A nanobody against the copper chaperone CopZ

A tryptophan stands out in the site considered here, on a beta strand that runs beside a short stretch of helix. It belongs to the target, the copper chaperone CopZ from Chryseolinea, and the sequence shown may be just one domain of that protein. The binder is a nanobody of 125 residues. All structures and binding outcomes here come from computation, and none from experiment.

Target sequence: MRNTAYGISNNLENHPMKGTYMNEISPDIHVFKTNIGFAHDVKKISPILGEESRIKKWSVDVEDVDNVLRVEAHRIEPTEIISLITQCGYSCEELTD

Starting nanobody sequence: QVQLVESGGGVVQPGRSLRLSCAASGSIYSLLLMGWYRQAPGKQRELVASIEPKDGSINYADSVKGRFTISRDNSKNTMYLQMNSLKPEDTAVYYCYALVPPKKAGGRPTITGYWGQGTQVTVSS

Predicted structure:
């Protein structure tokens, strides 16, 4: 896709300038089943995930039966993310369909 | 679908003040939390201050209590960090953060955290 010239998916950036190199390095996407089911739970995990600089973006589907946590990150193993979540008092296991 | 843009960073002498701003834009119906993190060279990123818009609850890291003040302008989805009595130890990249609840429309009920790109604050004599 370096050859995409402004056609990278046609919807995103495409300037391989310094600021866009992170967009050109595809983050790893990790998905977990959790019991993070309420807004107060998400507020509790937020600073812990926020202090991990390898995590670039995350979200929790609080109404999903599996309370899916989705994490976009660089060079972090799923077991490390699981440890962060379980240390907050929540269950967390990788979804490896 | 939410973008956070920080501004107000710079180089100042110890004892001086800076005011950081974080403007949030995009598809924002409400906010659960906004805050500032910072990361100094060679250190872990740490929470500096946060505010919950619903009830106005504010939290500060111990290292900044009494010197930094977080505030919001509800009409502009803008958050501020007033940094007084700056010390060399406050030197870091400061990141804005927002926690956004699910959209009301029948989309996914996903709570998402968004980050800004960061603004450098350097306190040096």
């Amino acid at each position: 896709m370096r050859n995409t010239a402004y056609g990278i998916s046609n919807n995103l950036e495409n300037h391989p300038m310094k600021g866009t190199y992170m967009n050109e390095i595809s983050p790893d996407i990790h998905v977990f089943k959790t019991n993070i089911g309420f807004a107060h739970d998400v507020k509790k995990i937020s600073p812990i995930l926020g202090e991990e600089s390898r995590i670039k973006k995350w979200s929790v589907d609080v109404e999903d039966v599996d309370n899916v946590l989705r994490v976009e990150a660089h060079r972090i193993e799923p077991t490390e993310i699981i440890s962060l979540i379980t240390q907050c008092g929540y269950s967390c296991e990788e979804l490896t369909d | 679908q939410v973008q956070l843009v920080e501004s107000g960073g710079g180089v100042v002498q110890p004892g001086r003040s800076l005011r950081l701003s974080c403007a949030a834009s995009g598809s924002i119906y409400s906010l659960l939390l906004m805050g500032w993190y910072r990361q100094a060279p060679g250190k872990q990123r740490e929470l500096v201050a946060s505010i919950e818009p619903k009830d106005g609850s504010i939290n500060y890291a111990d290292s900044v209590k009494g010197r930094f003040t977080i505030s919001r302008d509800n009409s502009k989805n803008t958050m501020y960090l007033q940094m007084n009595s700056l010390k060399p130890e406050d030197t870091a990249v400061y990141y804005c953060y927002a926690l956004v609840p699910p959209k009301k429309a029948g989309g996914r009920p996903t709570i998402t955290g968004y980050w800004g790109q960061g603004t450098q604050v350097t306190v040096s004599s």

Residues are numbered sequentially along each chain, with no antibody numbering scheme. On the target, the tryptophan is W58. Its strand spans K57 to D61 and leads into a loop carrying V62 and E63, while the helical part of the site runs from A39 to E51. The nanobody starts with its CDR3 loop lying along the strand, its framework against target P47, G50 and E51, and residues of CDR1 and CDR2 against target K43. Each variant is made from, and compared with, the best design so far, called the parent sequence. Every change is in the binder.

We begin with I111R in CDR3. The isoleucine packs against target A39, V42 and V62, and its backbone forms a hydrogen bond with the backbone of target V60. The change is predicted to weaken binding, so the parent sequence stays as it is. The variant has no reliably modelled pose, which leaves us to reason from the original contacts. The three side chains around the isoleucine are all nonpolar, and they probably offer a long, charged arginine nothing to make up for the water it would have to shed.

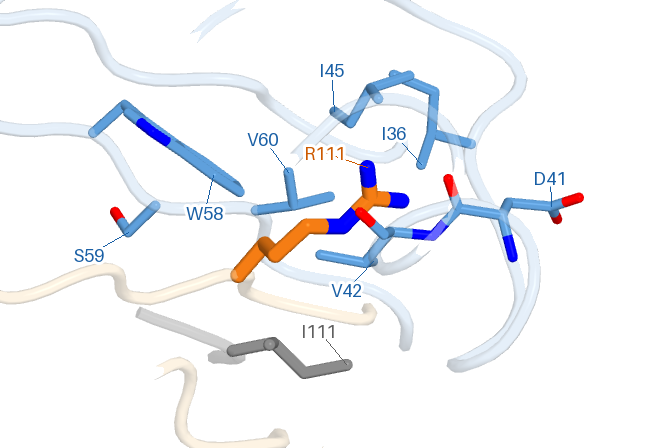
I111R is overlaid on the earlier pose near target V42, W58 and V60, with the old side chain in gray, the new one in orange and target residues in blue. Each close-up shows one of several predicted models, with close polar atoms joined by dashes; the text follows the consensus of the predictions, so the two can differ.

L31I exchanges a CDR1 leucine, which has no consistent contact with the target, for its isomer. This is computed to be favorable, and I31 enters the parent sequence. The isoleucine makes no lasting contact either, and elsewhere binder T110 stops packing against target V60. The contacts do not explain the gain, though branching closer to the backbone might affect the shape of CDR1.

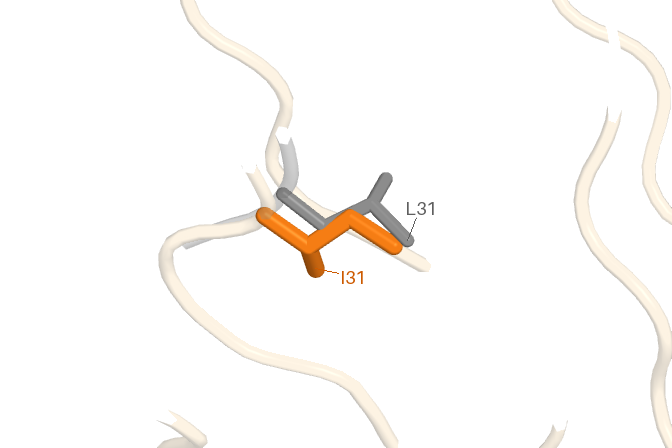
L31I is shown alone, with no target residue near enough to draw.

The next variant combines L32D, L99V and R108N. In the parent sequence, L32 of CDR1 rests against target K43. In CDR3, L99 packs on target V42, K43 and W58, and R108 forms a salt bridge with target D61. Together the changes are predicted to impair binding, and they are dropped. No dependable pose emerges. A shorter side chain at 99, a charge in place of a leucine at 32 and the removal of a salt bridge could each be costly, but this variant cannot tell them apart.

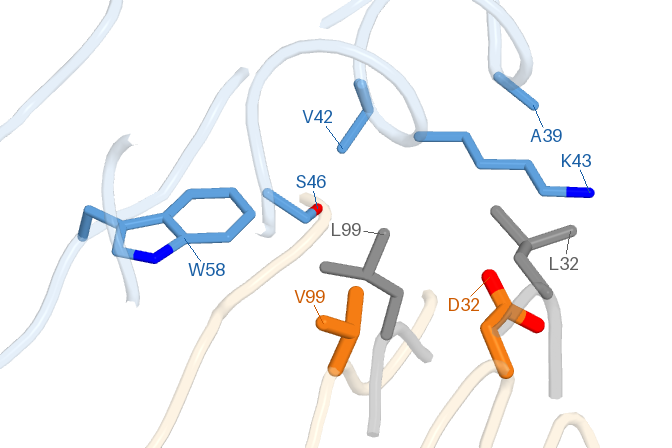
L99V and L32D are shown with target A39, V42, K43, S46 and W58.

P109N replaces a CDR3 proline that lies against target E63 and shares a backbone hydrogen bond with target V62. The replacement is predicted to strengthen binding and is carried forward. Asparagine keeps both interactions and adds a hydrogen bond to E63, although binder L32 loses its packing on target K43. The likely advantage is that asparagine can donate hydrogen bonds to an acidic neighbor, which proline cannot do.

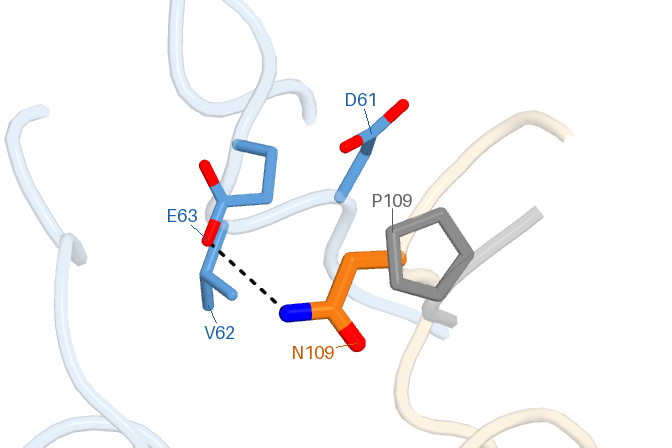
P109N is shown beside target D61, V62 and E63.

Now consider E52N, N109P and T110F together. Binder E52, in CDR2, packs against target K43 and forms a salt bridge with it. N109 has the contacts with target V62 and E63 just described, and T110 lies on target S59 and V60. The combination is computed to be strongly unfavorable, and the parent sequence stands. The variant's pose is too uncertain to read. Restoring the proline undoes a change that helped by itself, but neutralizing E52 or placing a bulky ring on the strand may also contribute.

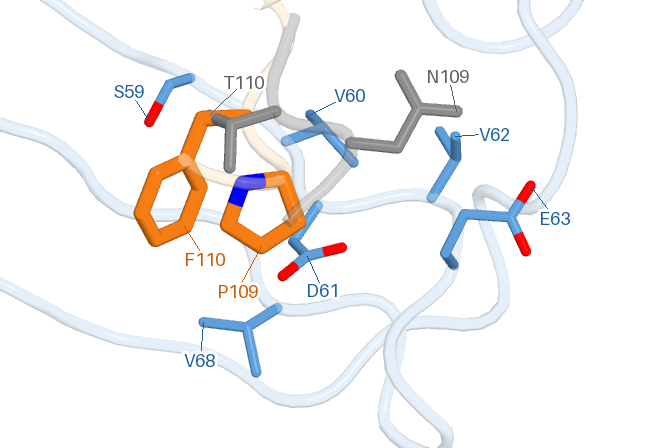
T110F and N109P are overlaid on the earlier pose along target S59 to E63.

Another variant pairs L99F with G113T. L99 still sits among target V42, K43 and W58, while G113, also in CDR3, makes a backbone hydrogen bond with the backbone of W58. The pair is predicted to weaken binding greatly, and it is set aside. There is no trustworthy pose to inspect. Both changes add bulk near the target's tryptophan, so crowding is plausible, but this result alone does not assign it to either one.

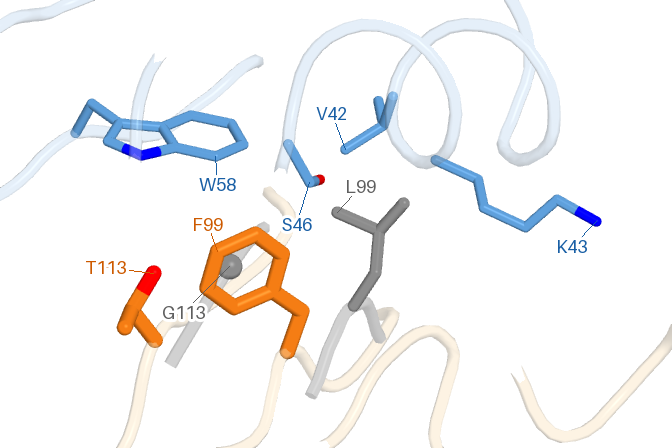
L99F and G113T are shown with target V42, K43, S46 and W58.

G113T is then made alone, at the glycine whose only contact is that backbone bond to target W58. It is predicted to improve binding, and the parent sequence takes it up. Threonine preserves the backbone bond, forms a further hydrogen bond to the backbone of W58 and packs against that residue, while binder T110 gives up its contact with target S59. A small side chain with both a hydroxyl and a methyl group appears well suited to this spot. The comparison also points to L99F as the source of trouble in the preceding pair.

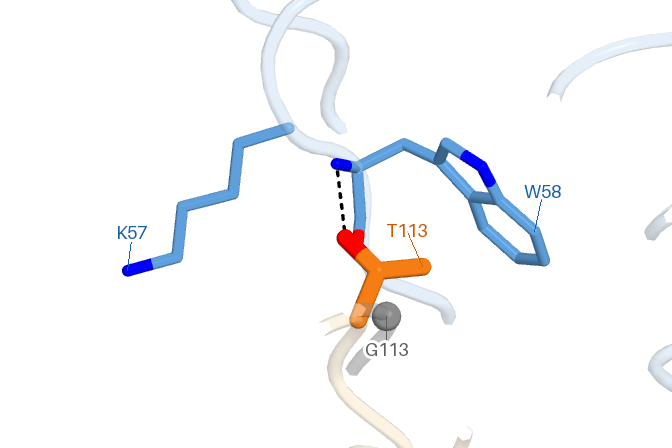
G113T is shown next to target K57 and W58.

L33E puts a negative charge in CDR1, where the leucine only grazes target S46. This change is computed to be highly unfavorable and is not kept. The variant cannot be placed on the target with any certainty, and the loss of so faint a contact does not account for so large an effect. All we can say is that glutamate fits poorly here in this parent sequence.

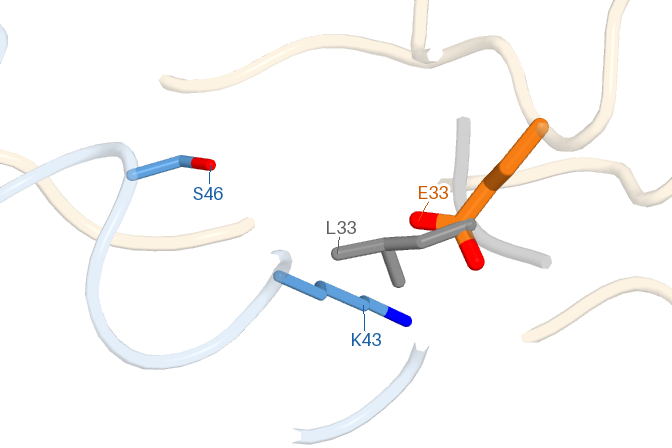
L33E is shown with target K43 and S46.

V100A trims a CDR3 valine that has no regular partner on the target. The smaller residue is predicted to strengthen binding, so A100 is retained. Alanine likewise stays out of steady contact, and the hydrogen bond from binder Y97 to target S46 disappears. Nothing in these contacts explains the improvement, which may arise indirectly through the conformation of the loop.

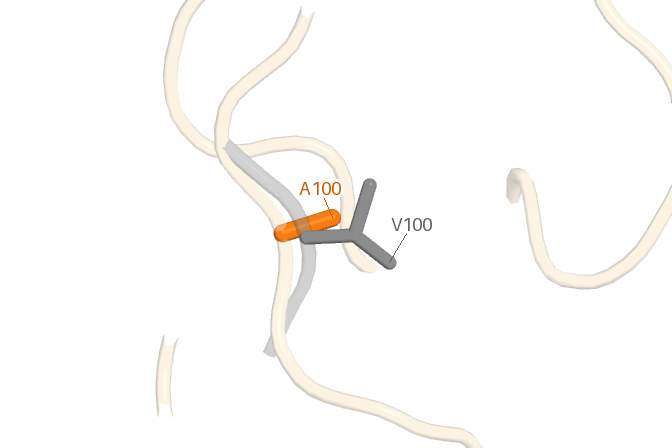
V100A is shown with no target residue close enough to appear.

L99F returns, this time with I111L. L99 packs on target V42, K43 and W58, and I111 packs on target A39, V42 and V62 while bonding through its backbone to target V60. These changes are predicted to impair binding severely, and neither is adopted. Again no reliable pose is found. Both variants containing F99 have now fared very badly, which suggests that a rigid aromatic ring does not fit between the helix and W58. The effect of I111L cannot be separated out here.

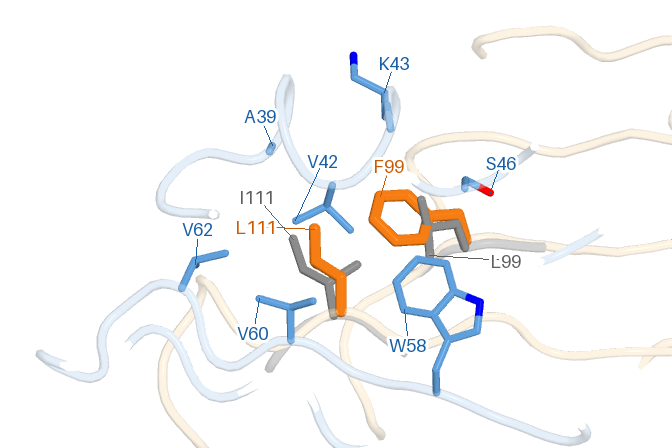
I111L and L99F are overlaid on the earlier pose among target A39, V42, K43, W58 and V62.

Next come L33E, P102L and K104D in one variant. L33 now brushes target K43 and S46, whereas P102 and K104, both in CDR3, have no stable contact with the target. The set is computed to be favorable, and all three changes pass into the parent sequence. E33 packs against target K43 and forms a salt bridge with it, L102 reaches target S59, and D104 has no steady partner. The pose also shifts. In the binder's framework, Y37 leaves target G50 and E51 for P47, R45 gains packing on P47, Q39 meets E51, and L47 loses its backbone hydrogen bond to E51.

Recall that L33E alone was computed to be highly unfavorable. The difference may be that the accompanying changes, or the A100 acquired in between, allow a pose in which the glutamate can pair with the lysine. No single member of this set can be given the credit.

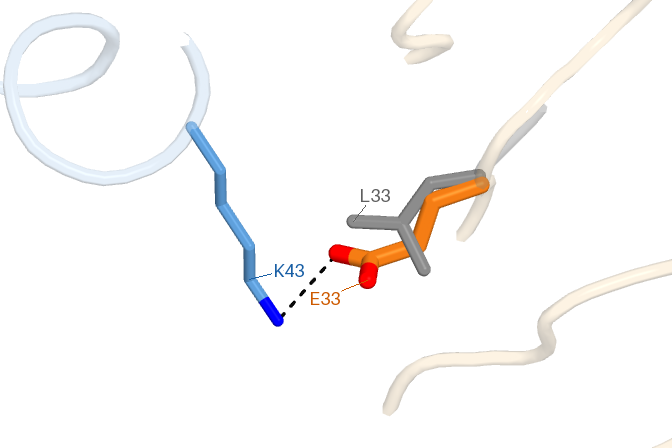
L33E is shown with target K43, with the old binder overlaid on the new pose.

T112V swaps a hydroxyl for a methyl group in CDR3. In the parent sequence, the threonine forms a hydrogen bond to the backbone of target W58 and packs on target S59. Small as it is, the change is predicted to weaken binding sharply, and T112 stays. Valine still packs on S59, but the hydrogen bond is gone. Binder T110 regains target V60, while L102 loses target S59 and N109 loses its backbone bond to target V62. Because valine and threonine have almost the same shape, the hydroxyl is probably what matters, perhaps by holding CDR3 in register with the strand.

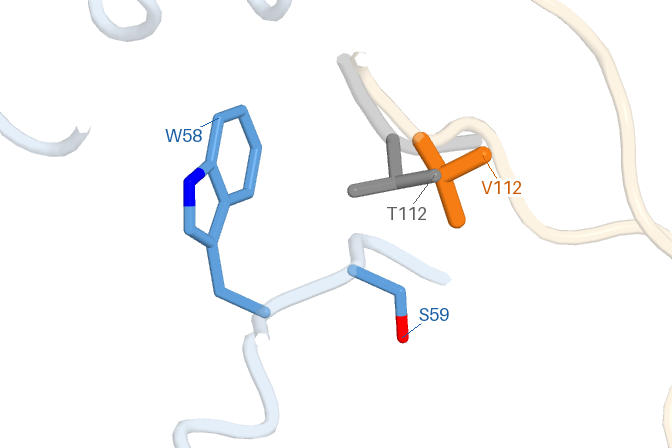
T112V is shown against target W58 and S59.

The following variant joins P101R to I111L. P101, in CDR3, makes no persistent contact, and I111 still occupies the patch formed by target A39, V42 and V62, with its backbone bonded to target V60. This pairing is predicted to improve binding and becomes the parent sequence. Leucine reproduces all the isoleucine's contacts, and R101 finds no steady partner. Binder T110 gains packing on target V60 and D61, while binder R45, L99 and L102 lose their packing on target P47, K43 and S59 respectively. We cannot say which change brings the gain. The patch does seem to accept another aliphatic side chain, which adds to the suspicion that F99 was the problem when I111L last appeared.

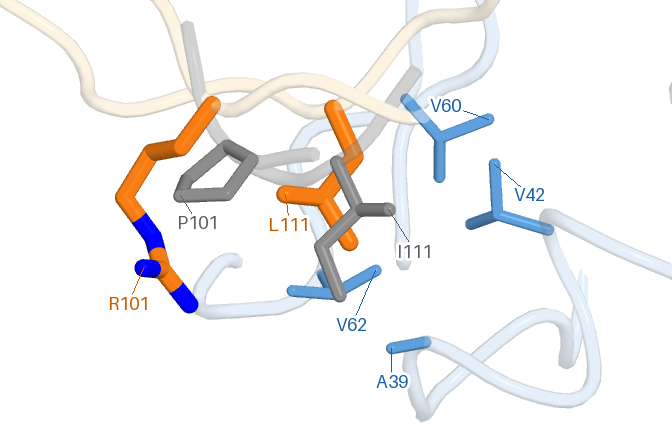
I111L and P101R are shown with target A39, V42, V60 and V62.

T112L revisits the threonine that bonds to the backbone of target W58 and lies against target S59. Leucine here is computed to be very unfavorable, so the parent sequence is unchanged. Packing on S59 survives and the hydrogen bond does not, and a new salt bridge from binder R108 to target D64 is evidently no compensation. Two nonpolar replacements of different sizes now give the same result, strengthening the inference that position 112 needs its hydroxyl.

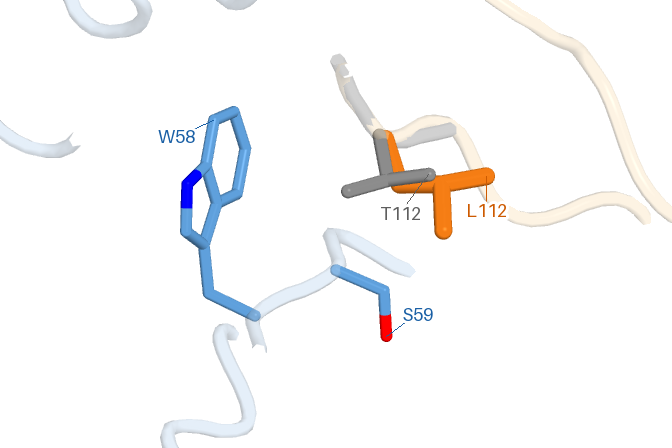
T112L is shown beside target W58 and S59.

R108W replaces a CDR3 arginine that at this stage makes only marginal contact with target D61. The change is predicted to impair binding substantially and is discarded. The variant yields no credible pose, and the arginine's slight contact is not enough to explain the loss. Target D61, E63 and D64 make this neighborhood acidic, so a positive charge may help even without a fixed partner. That would also fit the earlier variant containing R108N, although other changes were present there.

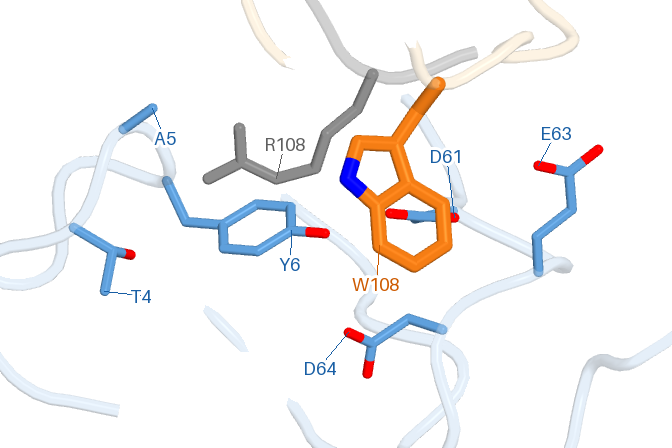
R108W is overlaid on the earlier pose near target Y6, D61, E63 and D64.

G106A adds a methyl group to a CDR3 glycine that has no sustained contact with the target. The change is computed to be roughly neutral, and the parent sequence keeps its glycine. Alanine makes no sustained contact either. Binder R108 picks up a hydrogen bond to the backbone of target A5, a reminder that an extra modelled contact need not bring a predicted gain.

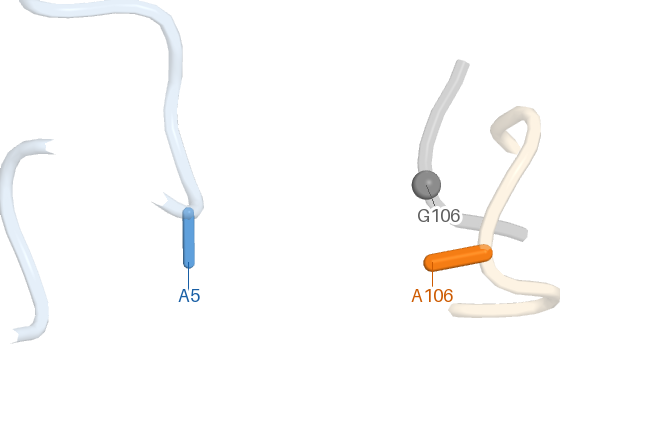
G106A is shown near target A5.

The best design overall is therefore the one produced by P101R and I111L. Relative to the start it carries L31I, L33E, V100A, P101R, P102L, K104D, P109N, I111L and G113T. It is predicted to bind far better than the starting nanobody, and its interface is modelled with confidence.

Final nanobody sequence: QVQLVESGGGVVQPGRSLRLSCAASGSIYSILEMGWYRQAPGKQRELVASIEPKDGSINYADSVKGRFTISRDNSKNTMYLQMNSLKPEDTAVYYCYALARLKDAGGRNTLTTYWGQGTQVTVSS

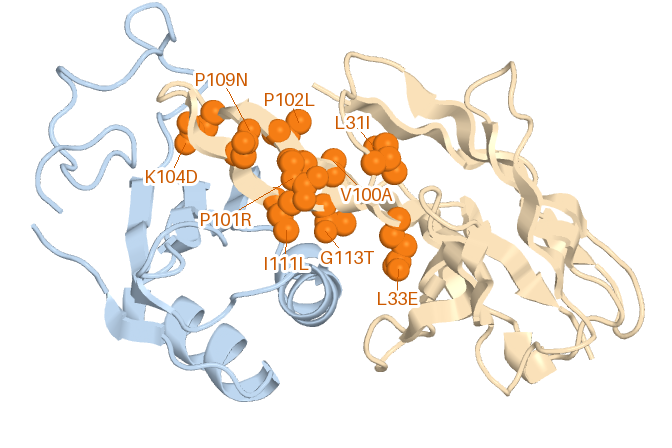
The whole final complex is shown with the target in pale blue, the binder in pale orange and the side chains that differ from the start as orange spheres.

What does this target want from a binder? The predictions favor a CDR3 that follows the target's strand, with binder positions 110 to 113 forming the core of the interface. Position 111 suits an aliphatic residue, isoleucine or leucine, packed against target A39, V42 and V62, with its backbone bonded to V60. Threonine is favored at 112, where it bonds to the backbone of target W58, and at 113, where in the final model it packs on W58 and bonds to target S46. T110 lies over target V60 and D61, and leucine remains the preferred residue at 99, against target V42.

Around this core, the predictions favor an acidic partner for target K43, supplied in the final model by E33, though that glutamate appears only in an improved design alongside other changes. Asparagine is preferred to proline at 109, even though its contacts with target V62 and E63 do not persist in the final model. Framework residues Y37, Q39, R45 and W115, never varied here, cover target S46, P47, G50 and E51. The choices that the predictions argue against are arginine at 111, a nonpolar side chain at 112, tryptophan in place of the arginine at 108 and, most likely, phenylalanine at 99.